# Reshaping a nanobody against an SRPBCC domain protein

A lone tryptophan, set in a loop, marks a site rich in methionines and prolines on the target, an SRPBCC domain-containing protein from Actinomycetes.

Target sequence: MPVISSTRDPEARSLTIVCEFAAPVERIWQLWEDPRQLEKWWCPEPFPATFETHDLTPGGTSSYYSTGPAGEFQRAWWATTAVDRPHRIEFDGGLADNDTKAPDPDGSMHGVVTFESVELGGRPATRLTAVTVFDSVPYLEKMLAMGHEEGSKMALNQIDGLLAEVLA

Starting nanobody (VHH): DVQLVESGGGLVQAGGSLRLSCAASGFTFSNSAMYWGRQAPGKGREWVSGINNDGGIIYYADSVKGRFTISRDNAKNTLYLQMNNLKPEDTALYYCARVVLARNGFTYWGQGTQVTVSS

Computed backbone of the complex, before any changes:
Amino acid sequence: MPVISSTRDPEARSLTIVCEFAAPVERIWQLWEDPRQLEKWWCPEPFPATFETHDLTPGGTSSYYSTGPAGEFQRAWWATTAVDRPHRIEFDGGLADNDTKAPDPDGSMHGVVTFESVELGGRPATRLTAVTVFDSVPYLEKMLAMGHEEGSKMALNQIDGLLAEVLA
Amino acid sequence: DVQLVESGGGLVQAGGSLRLSCAASGFTFSNSAMYWGRQAPGKGREWVSGINNDGGIIYYADSVKGRFTISRDNAKNTLYLQMNNLKPEDTALYYCARVVLARNGFTYWGQGTQVTVSS
Repeated sequence: MPVISSTRDPEARSLTIVCEFAAPVERIWQLWEDPRQLEKWWCPEPFPATFETHDLTPGGTSSYYSTGPAGEFQRAWWATTAVDRPHRIEFDGGLADNDTKAPDPDGSMHGVVTFESVELGGRPATRLTAVTVFDSVPYLEKMLAMGHEEGSKMALNQIDGLLAEVLA
Repeated sequence: DVQLVESGGGLVQAGGSLRLSCAASGFTFSNSAMYWGRQAPGKGREWVSGINNDGGIIYYADSVKGRFTISRDNAKNTLYLQMNNLKPEDTALYYCARVVLARNGFTYWGQGTQVTVSS
């Protein structure tokens, strides 16, 4: 399982997830940069994501939705605030109105994702750290009660399957 | 507060049947899609079945199609999973879930009910 830890810090309104992947940082970065790869893991099966736009540059925006086999549909957004390719992404994000695409007024979250080159068994590997800071304690509590931590871990754990696939 | 309480698990021989129940409270059950998931020892959670708010759309994982039946009783706020022709590989802790989508593909998992299928 690529996820090796997850830690809540209610005083900081934060969730930190640490992963290790048996692949170099350049490969892991592609999974975040390329919307056709990102949507294969961003939401856990069987709730695939579809990215309508994905501009991973400072000031860039991303728009996506997820669907479920029982007819579920939910829009969401990113707003990228900083990029240091291939080591760091900062972005804001949240849920969006399904009809208007407007950001959910209940709150948003700020994500910082770092990609550190490491070795695993003498081979190039990546330690990924994802820190999410929620706008308020009530919003943190809402999102955690909605399963945000568990869903994030399941999504990140899908990446190993993509790393094992032969290039199409 | 959302609560999901699973019951009906137990030890059963291969080929046997069990019926799981999930009592739901703290949200409008009749407006929510509901799912069953499971976690085998040493493995990640996987989805088993899902049902939309009125039962008109139903999902099954390939591994359980034809053997498991999901249903719901909105008057009793209860979700069910009828499991027939059980196999040792069905051994797992079974959870019901209310799912909220986007990257947060889950809302809540209950504490789960253990199903153990002996060969």

Every structure and binding effect described here was computed, not measured. Each candidate was made from, and compared with, the best design so far, called the reference. Numbering runs sequentially along each chain and follows no antibody scheme.

## 1. Positions 51 and 52

The first candidate changed I to L at position 51 and N to S at position 52, in the binder's CDR2. The starting design could not be placed reliably on the target, so the old residues' contacts were unknown.

It ranked about the same, and the reference stayed. Its placement remained uncertain, leaving no contacts to interpret.

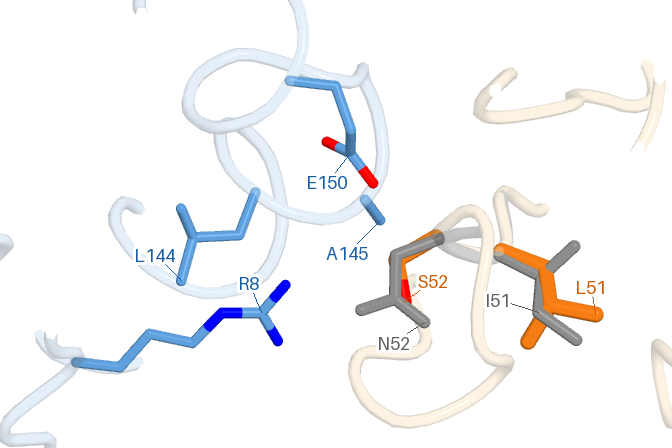
I to L at position 51 and N to S at position 52, with the old binder overlaid on the new pose, old side chains gray, new ones orange, and target R8, L144, A145 and E150 blue. In every panel, a dashed line is a polar contact in that particular model; only those that persist from model to model count as bonds in the text.

## 2. Positions 99 and 107

In CDR3, the substitutions were V to W at position 99 and T to I at position 107. Neither old residue had known partners.

The ranking hardly moved, and both were dropped. The added hydrophobic bulk still gave no dependable pose.

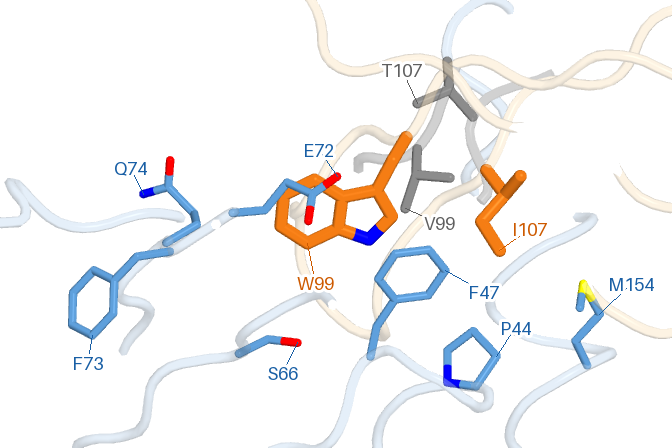
V to W at position 99 and T to I at position 107, overlaid on the new pose, with target F47, Q74 and M154.

## 3. Positions 101 and 106

Next came L to R at position 101 and F to A at position 106, replacing hydrophobic CDR3 residues whose contacts were also undefined.

This candidate ranked better and became the reference. Binder R101 lay against target L95 and M146, while A106 grazed target M146 and G147. A polar tip at 101 or less bulk at 106 may have helped the loop settle, but their effects could not be separated.

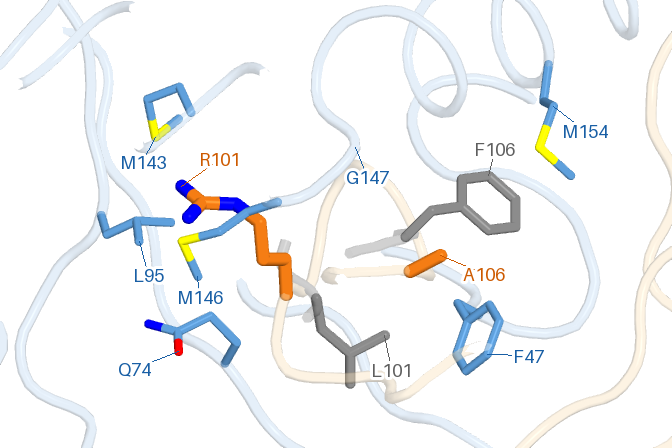
L to R at position 101 and F to A at position 106, with target L95, M146 and G147.

## 4. Positions 102 and 106

This candidate changed A to N at position 102 and A to Y at position 106. Binder A102 had rested on target S66 and Q74; A106 had only skimmed target M146 and G147.

The pair ranked better and was carried forward. N102 met target F47 and S66, hydrogen-bonding to the serine. Y106 covered target L95, M143 and M146, with a main-chain hydrogen bond to M146, and binder R101 now touched target Q74. An amide plausibly suited the serine hydroxyl, and a ring the hydrophobic patch.

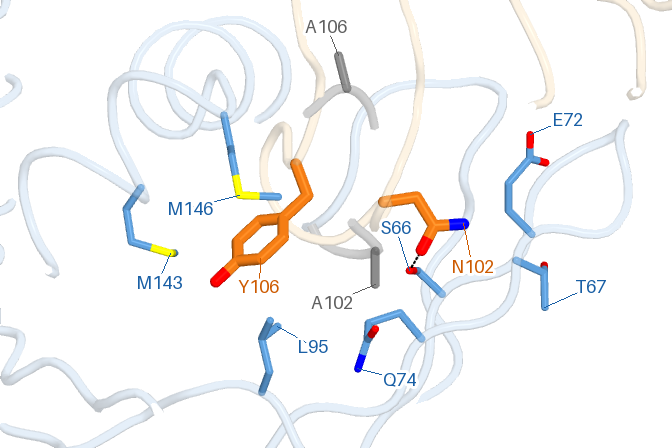
A to N at position 102 and A to Y at position 106, with target S66, L95, M143 and M146.

## 5. Positions 103 and 104

The middle of CDR3 received R to I at position 103 and N to H at position 104. R103 had contacted target W42 and Y64, hydrogen-bonding to the latter. N104 had brushed target W42, C43 and several residues from G147 to A155.

A better ranking made this the reference. I103 nestled against target Y64, S66, Q74, A76 and L95. H104 touched target W42 and A155 and hydrogen-bonded to the W42 backbone, while binder N102 gained a backbone hydrogen bond to target S66. The compact isoleucine may have fitted the strands better, with histidine filling loosely occupied space.

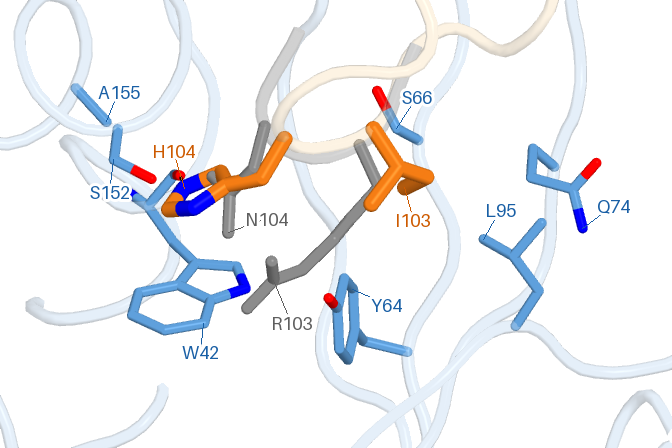
R to I at position 103 and N to H at position 104, with target W42, Y64, L95 and A155.

## 6. Positions 102 and 106

Here the substitutions were N to A at position 102 and Y to F at position 106. N102 had touched target F47 and E72 and hydrogen-bonded with S66. Y106, on its hydrophobic patch, had also hydrogen-bonded to target Y139 in this reference.

The candidate ranked far worse and was discarded. A102 only grazed target Q74 and L95. F106 touched target M143, M146 and H148 without hydrogen bonds, and binder I103 lost much of its packing. Removing the polar groups probably unseated the loop.

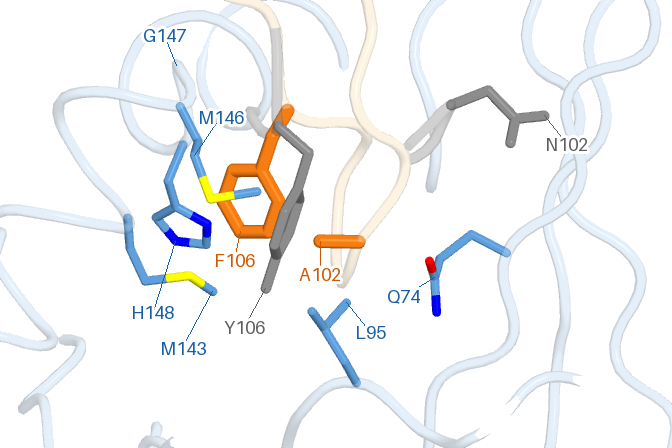
N to A at position 102 and Y to F at position 106, overlaid on the new pose, with target Q74, L95 and M146.

## 7. Positions 101 and 105

R to S at position 101 was paired with G to T at position 105. R101 had leaned on target Q74 and L95, hydrogen-bonding to Q74. G105 had lightly touched target M146, G147, H148 and G151.

Ranking far worse, the pair was set aside. No reliable pose remained. Serine may have been too short, or threonine too bulky, but no contacts could confirm either.

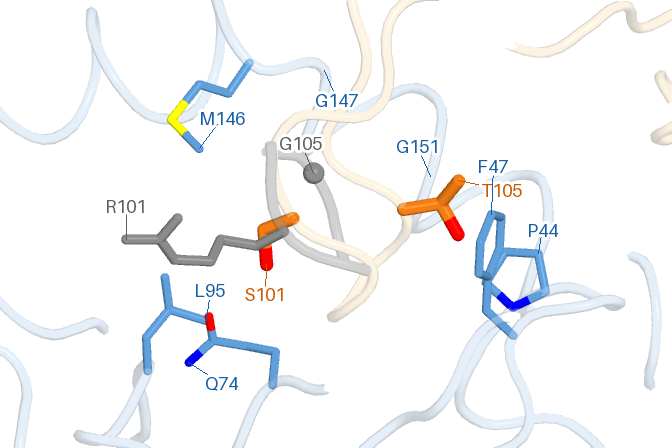
R to S at position 101 and G to T at position 105, with target Q74, L95, M146 and G151.

## 8. Position 59

In CDR2, the sole substitution was Y to W at position 59. The tyrosine had lain against target P46 and P69.

Tryptophan ranked better and entered the reference. It touched the same prolines, although binder I103 lost contact with target S66. Aromatic faces pack well on proline rings, so the broader indole probably covered them more fully.

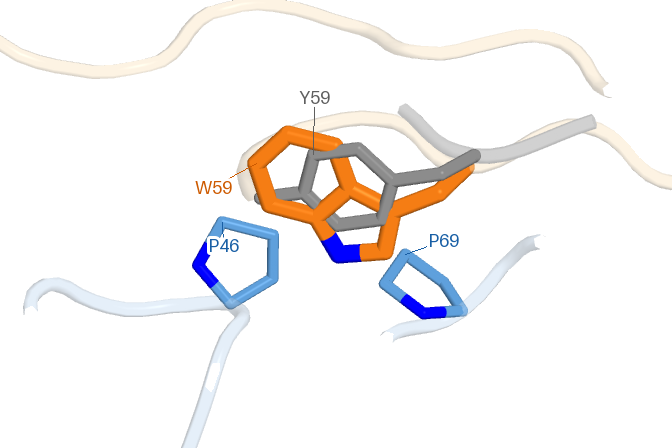
Y to W at position 59, with target P46 and P69.

## 9. Positions 101 and 108

This candidate changed R to M at position 101 and Y to V at position 108, both in CDR3. R101 had hydrogen-bonded to target Q74, and Y108 had rested on target M146.

It ranked far worse, so the reference stood. The binder could no longer be placed with confidence. Losing arginine's hydrogen-bond donors or tyrosine's reach could have been responsible.

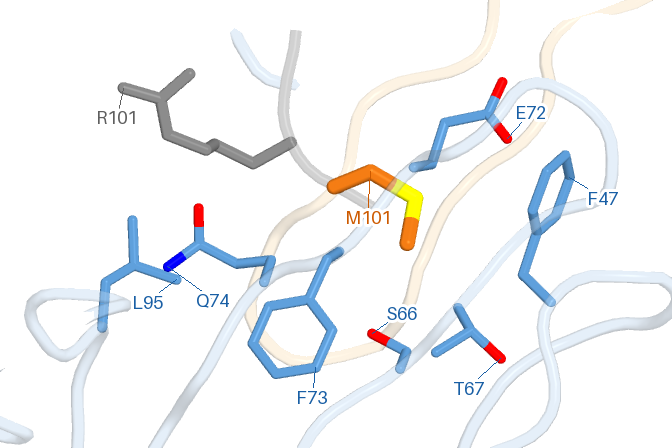
R to M at position 101, with target F47, Q74 and L95.

## 10. Positions 104 and 105

The next substitutions were H to I at position 104 and G to L at position 105. H104 had engaged target W42 and A155; G105 had skimmed target M143 and M146 through H148.

The result ranked far worse and was not kept. I104 touched target P44 and G151, and L105 met target M143 and H148. Binder N102 and Y106 lost their backbone hydrogen bonds, suggesting that the new side chains displaced the loop. New salt bridges, from binder R45 and R101 to target E150 and D104 respectively, did not compensate.

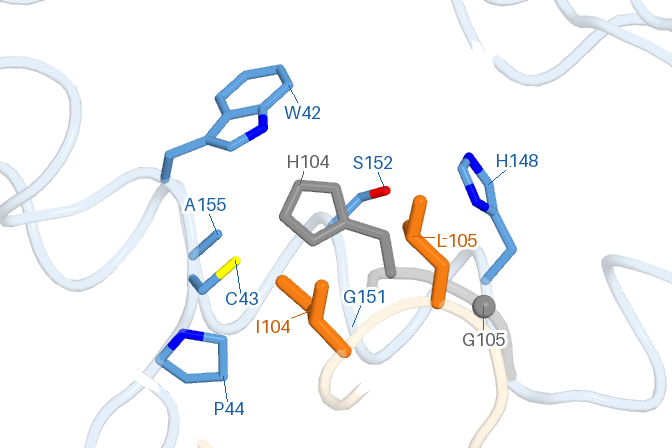
H to I at position 104 and G to L at position 105, with target W42, P44, H148 and G151.

## 11. Positions 103 and 108

I to P at position 103 accompanied Y to R at position 108. I103 had sat against target Y64, Q74 and L95, and Y108 against target M146.

This combination ranked far worse and was dropped. Its pose was uncertain, so explanations remained tentative: proline restricts the backbone, and arginine puts charge where a ring had met methionine.

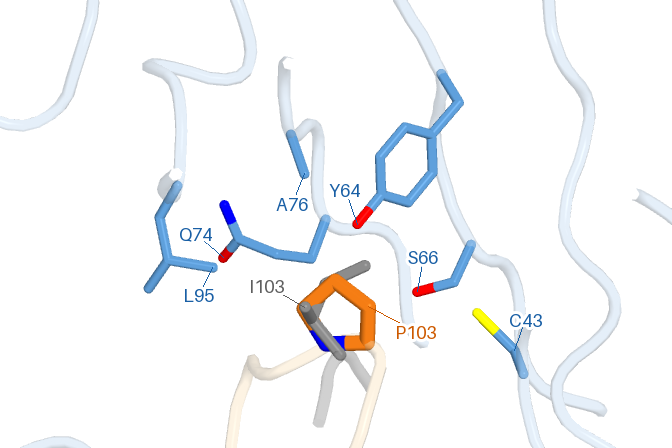
I to P at position 103, with target Y64, Q74 and L95.

## 12. Positions 106 and 107

The candidate carried Y to F at position 106 and T to F at position 107. Y106 had covered target L95, M143 and M146. Both old residues had made main-chain hydrogen bonds to target M146, and T107 also to G147.

A far worse ranking left the reference unchanged. F106 kept the packing but lost its hydrogen bond. F107 reached target F47 and stayed bonded to M146 but not G147, while binder H104 left target A155. Poorer backbone pairing may have outweighed the new aromatic contact.

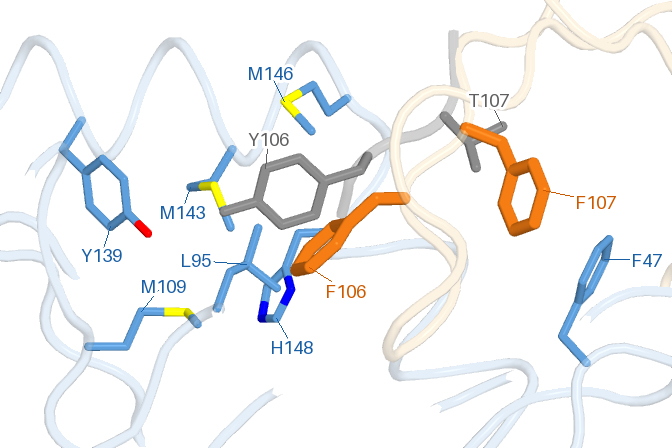
Y to F at position 106 and T to F at position 107, with target F47, L95, M143 and M146.

## 13. Position 101

R to L at position 101 restored the starting residue. The arginine had lain against target Q74 and hydrogen-bonded to it.

On its own, leucine ranked far worse, and arginine stayed. L101 contacted target F47, S66, T67 and E72 through Q74, but the pose shifted. Binder framework residues R45 and W47 left target M154, and binder N102 left target F47. Arginine's long, polar side chain probably helped hold the binder's orientation, consistent with the serine and methionine candidates.

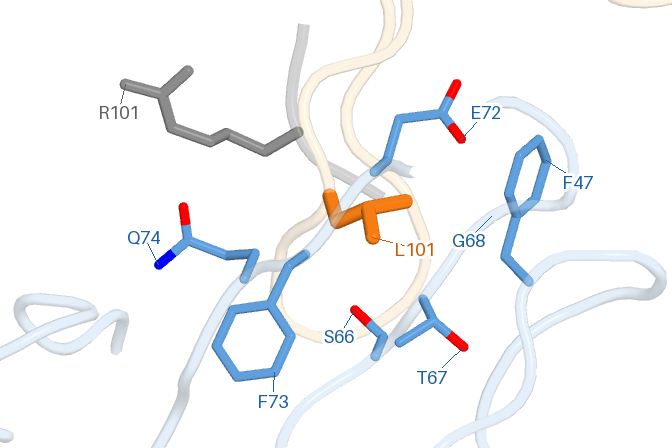
R to L at position 101, with target F47, S66, E72 and Q74.

## 14. Positions 104 and 105

This candidate changed H to N at position 104 and G to A at position 105. H104 had touched target W42 and A155, bonding to the W42 backbone; G105 had brushed the target around G147.

It ranked far worse and was rejected. N104 kept the hydrogen bond but packed against target G151 instead. A105 touched target H148, and binder I103 lost target Y64. The hydrogen bond alone seemed insufficient: histidine's ring, glycine's small size or both probably mattered.

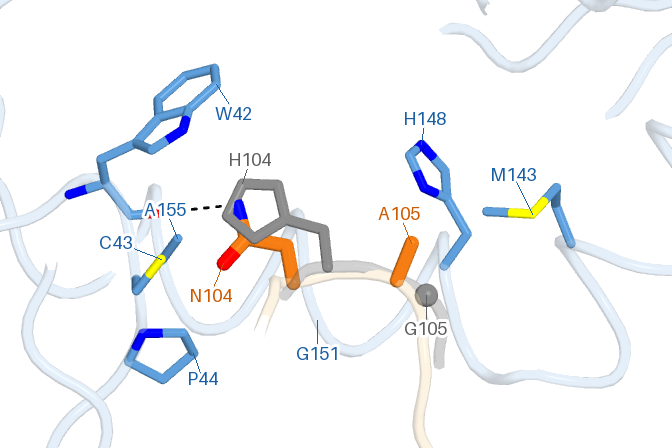
H to N at position 104 and G to A at position 105, with target W42, H148, G151 and A155.

## 15. Positions 52 and 100

N to D at position 52, in CDR2, came with V to M at position 100, in CDR3. N52 had touched target A70, and V100 target M146.

Together they ranked far worse, and neither was kept. No dependable pose emerged to show whether the added charge or the longer side chain was at fault.

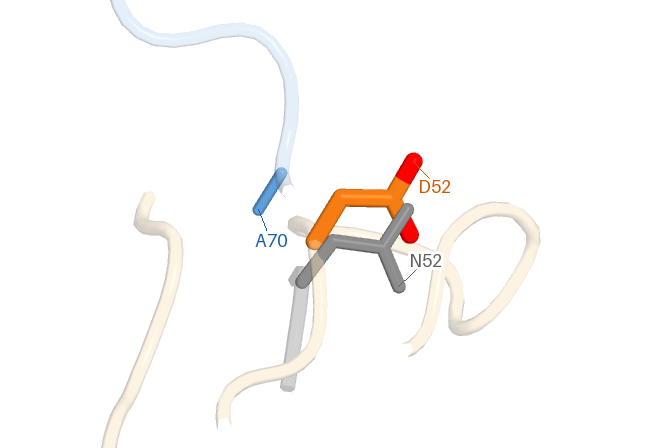
N to D at position 52, with target A70.

## The resulting design

Candidate 8 was the best overall. It ranked far better than the start and had a confidently predicted interface, carrying the new residues W59, R101, N102, I103, H104 and Y106.

Final sequence: DVQLVESGGGLVQAGGSLRLSCAASGFTFSNSAMYWGRQAPGKGREWVSGINNDGGIIWYADSVKGRFTISRDNAKNTLYLQMNNLKPEDTALYYCARVVRNIHGYTYWGQGTQVTVSS

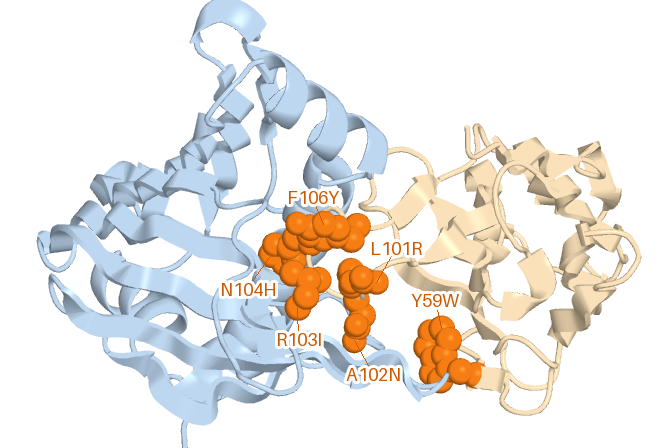
The final complex, with the target pale blue, the binder pale orange and side chains that differ from the start as orange spheres.

## What this target wants from a binder

The predictions favored a CDR3 that combined hydrogen bonds with close packing. Against the target's strands, that meant a long polar arginine at 101 for Q74, a small amide at 102 for S66, and a branched hydrophobe at 103 for Y64 and L95. Histidine at 104 suited target W42, followed by glycine at 105. Tyrosine at 106 covered target M143 and M146, while the backbone at 106 and 107 paired with target M146 and G147.

Outside CDR3, the models favored a broad aromatic at 59 over target P46 and P69. They also placed binder Y35 against target F47 and E72, and framework R45, W47 and W109 against target M154.

Only positions 59 and 101 were tested alone, so the other preferences are less certain. The predictions argued against replacing R101, stripping polar groups from 102 and 106, enlarging 105 or 107, putting proline at 103, or giving up the rings at 104 and 108. New salt bridges did not rescue candidates that disturbed the modelled fit of CDR3.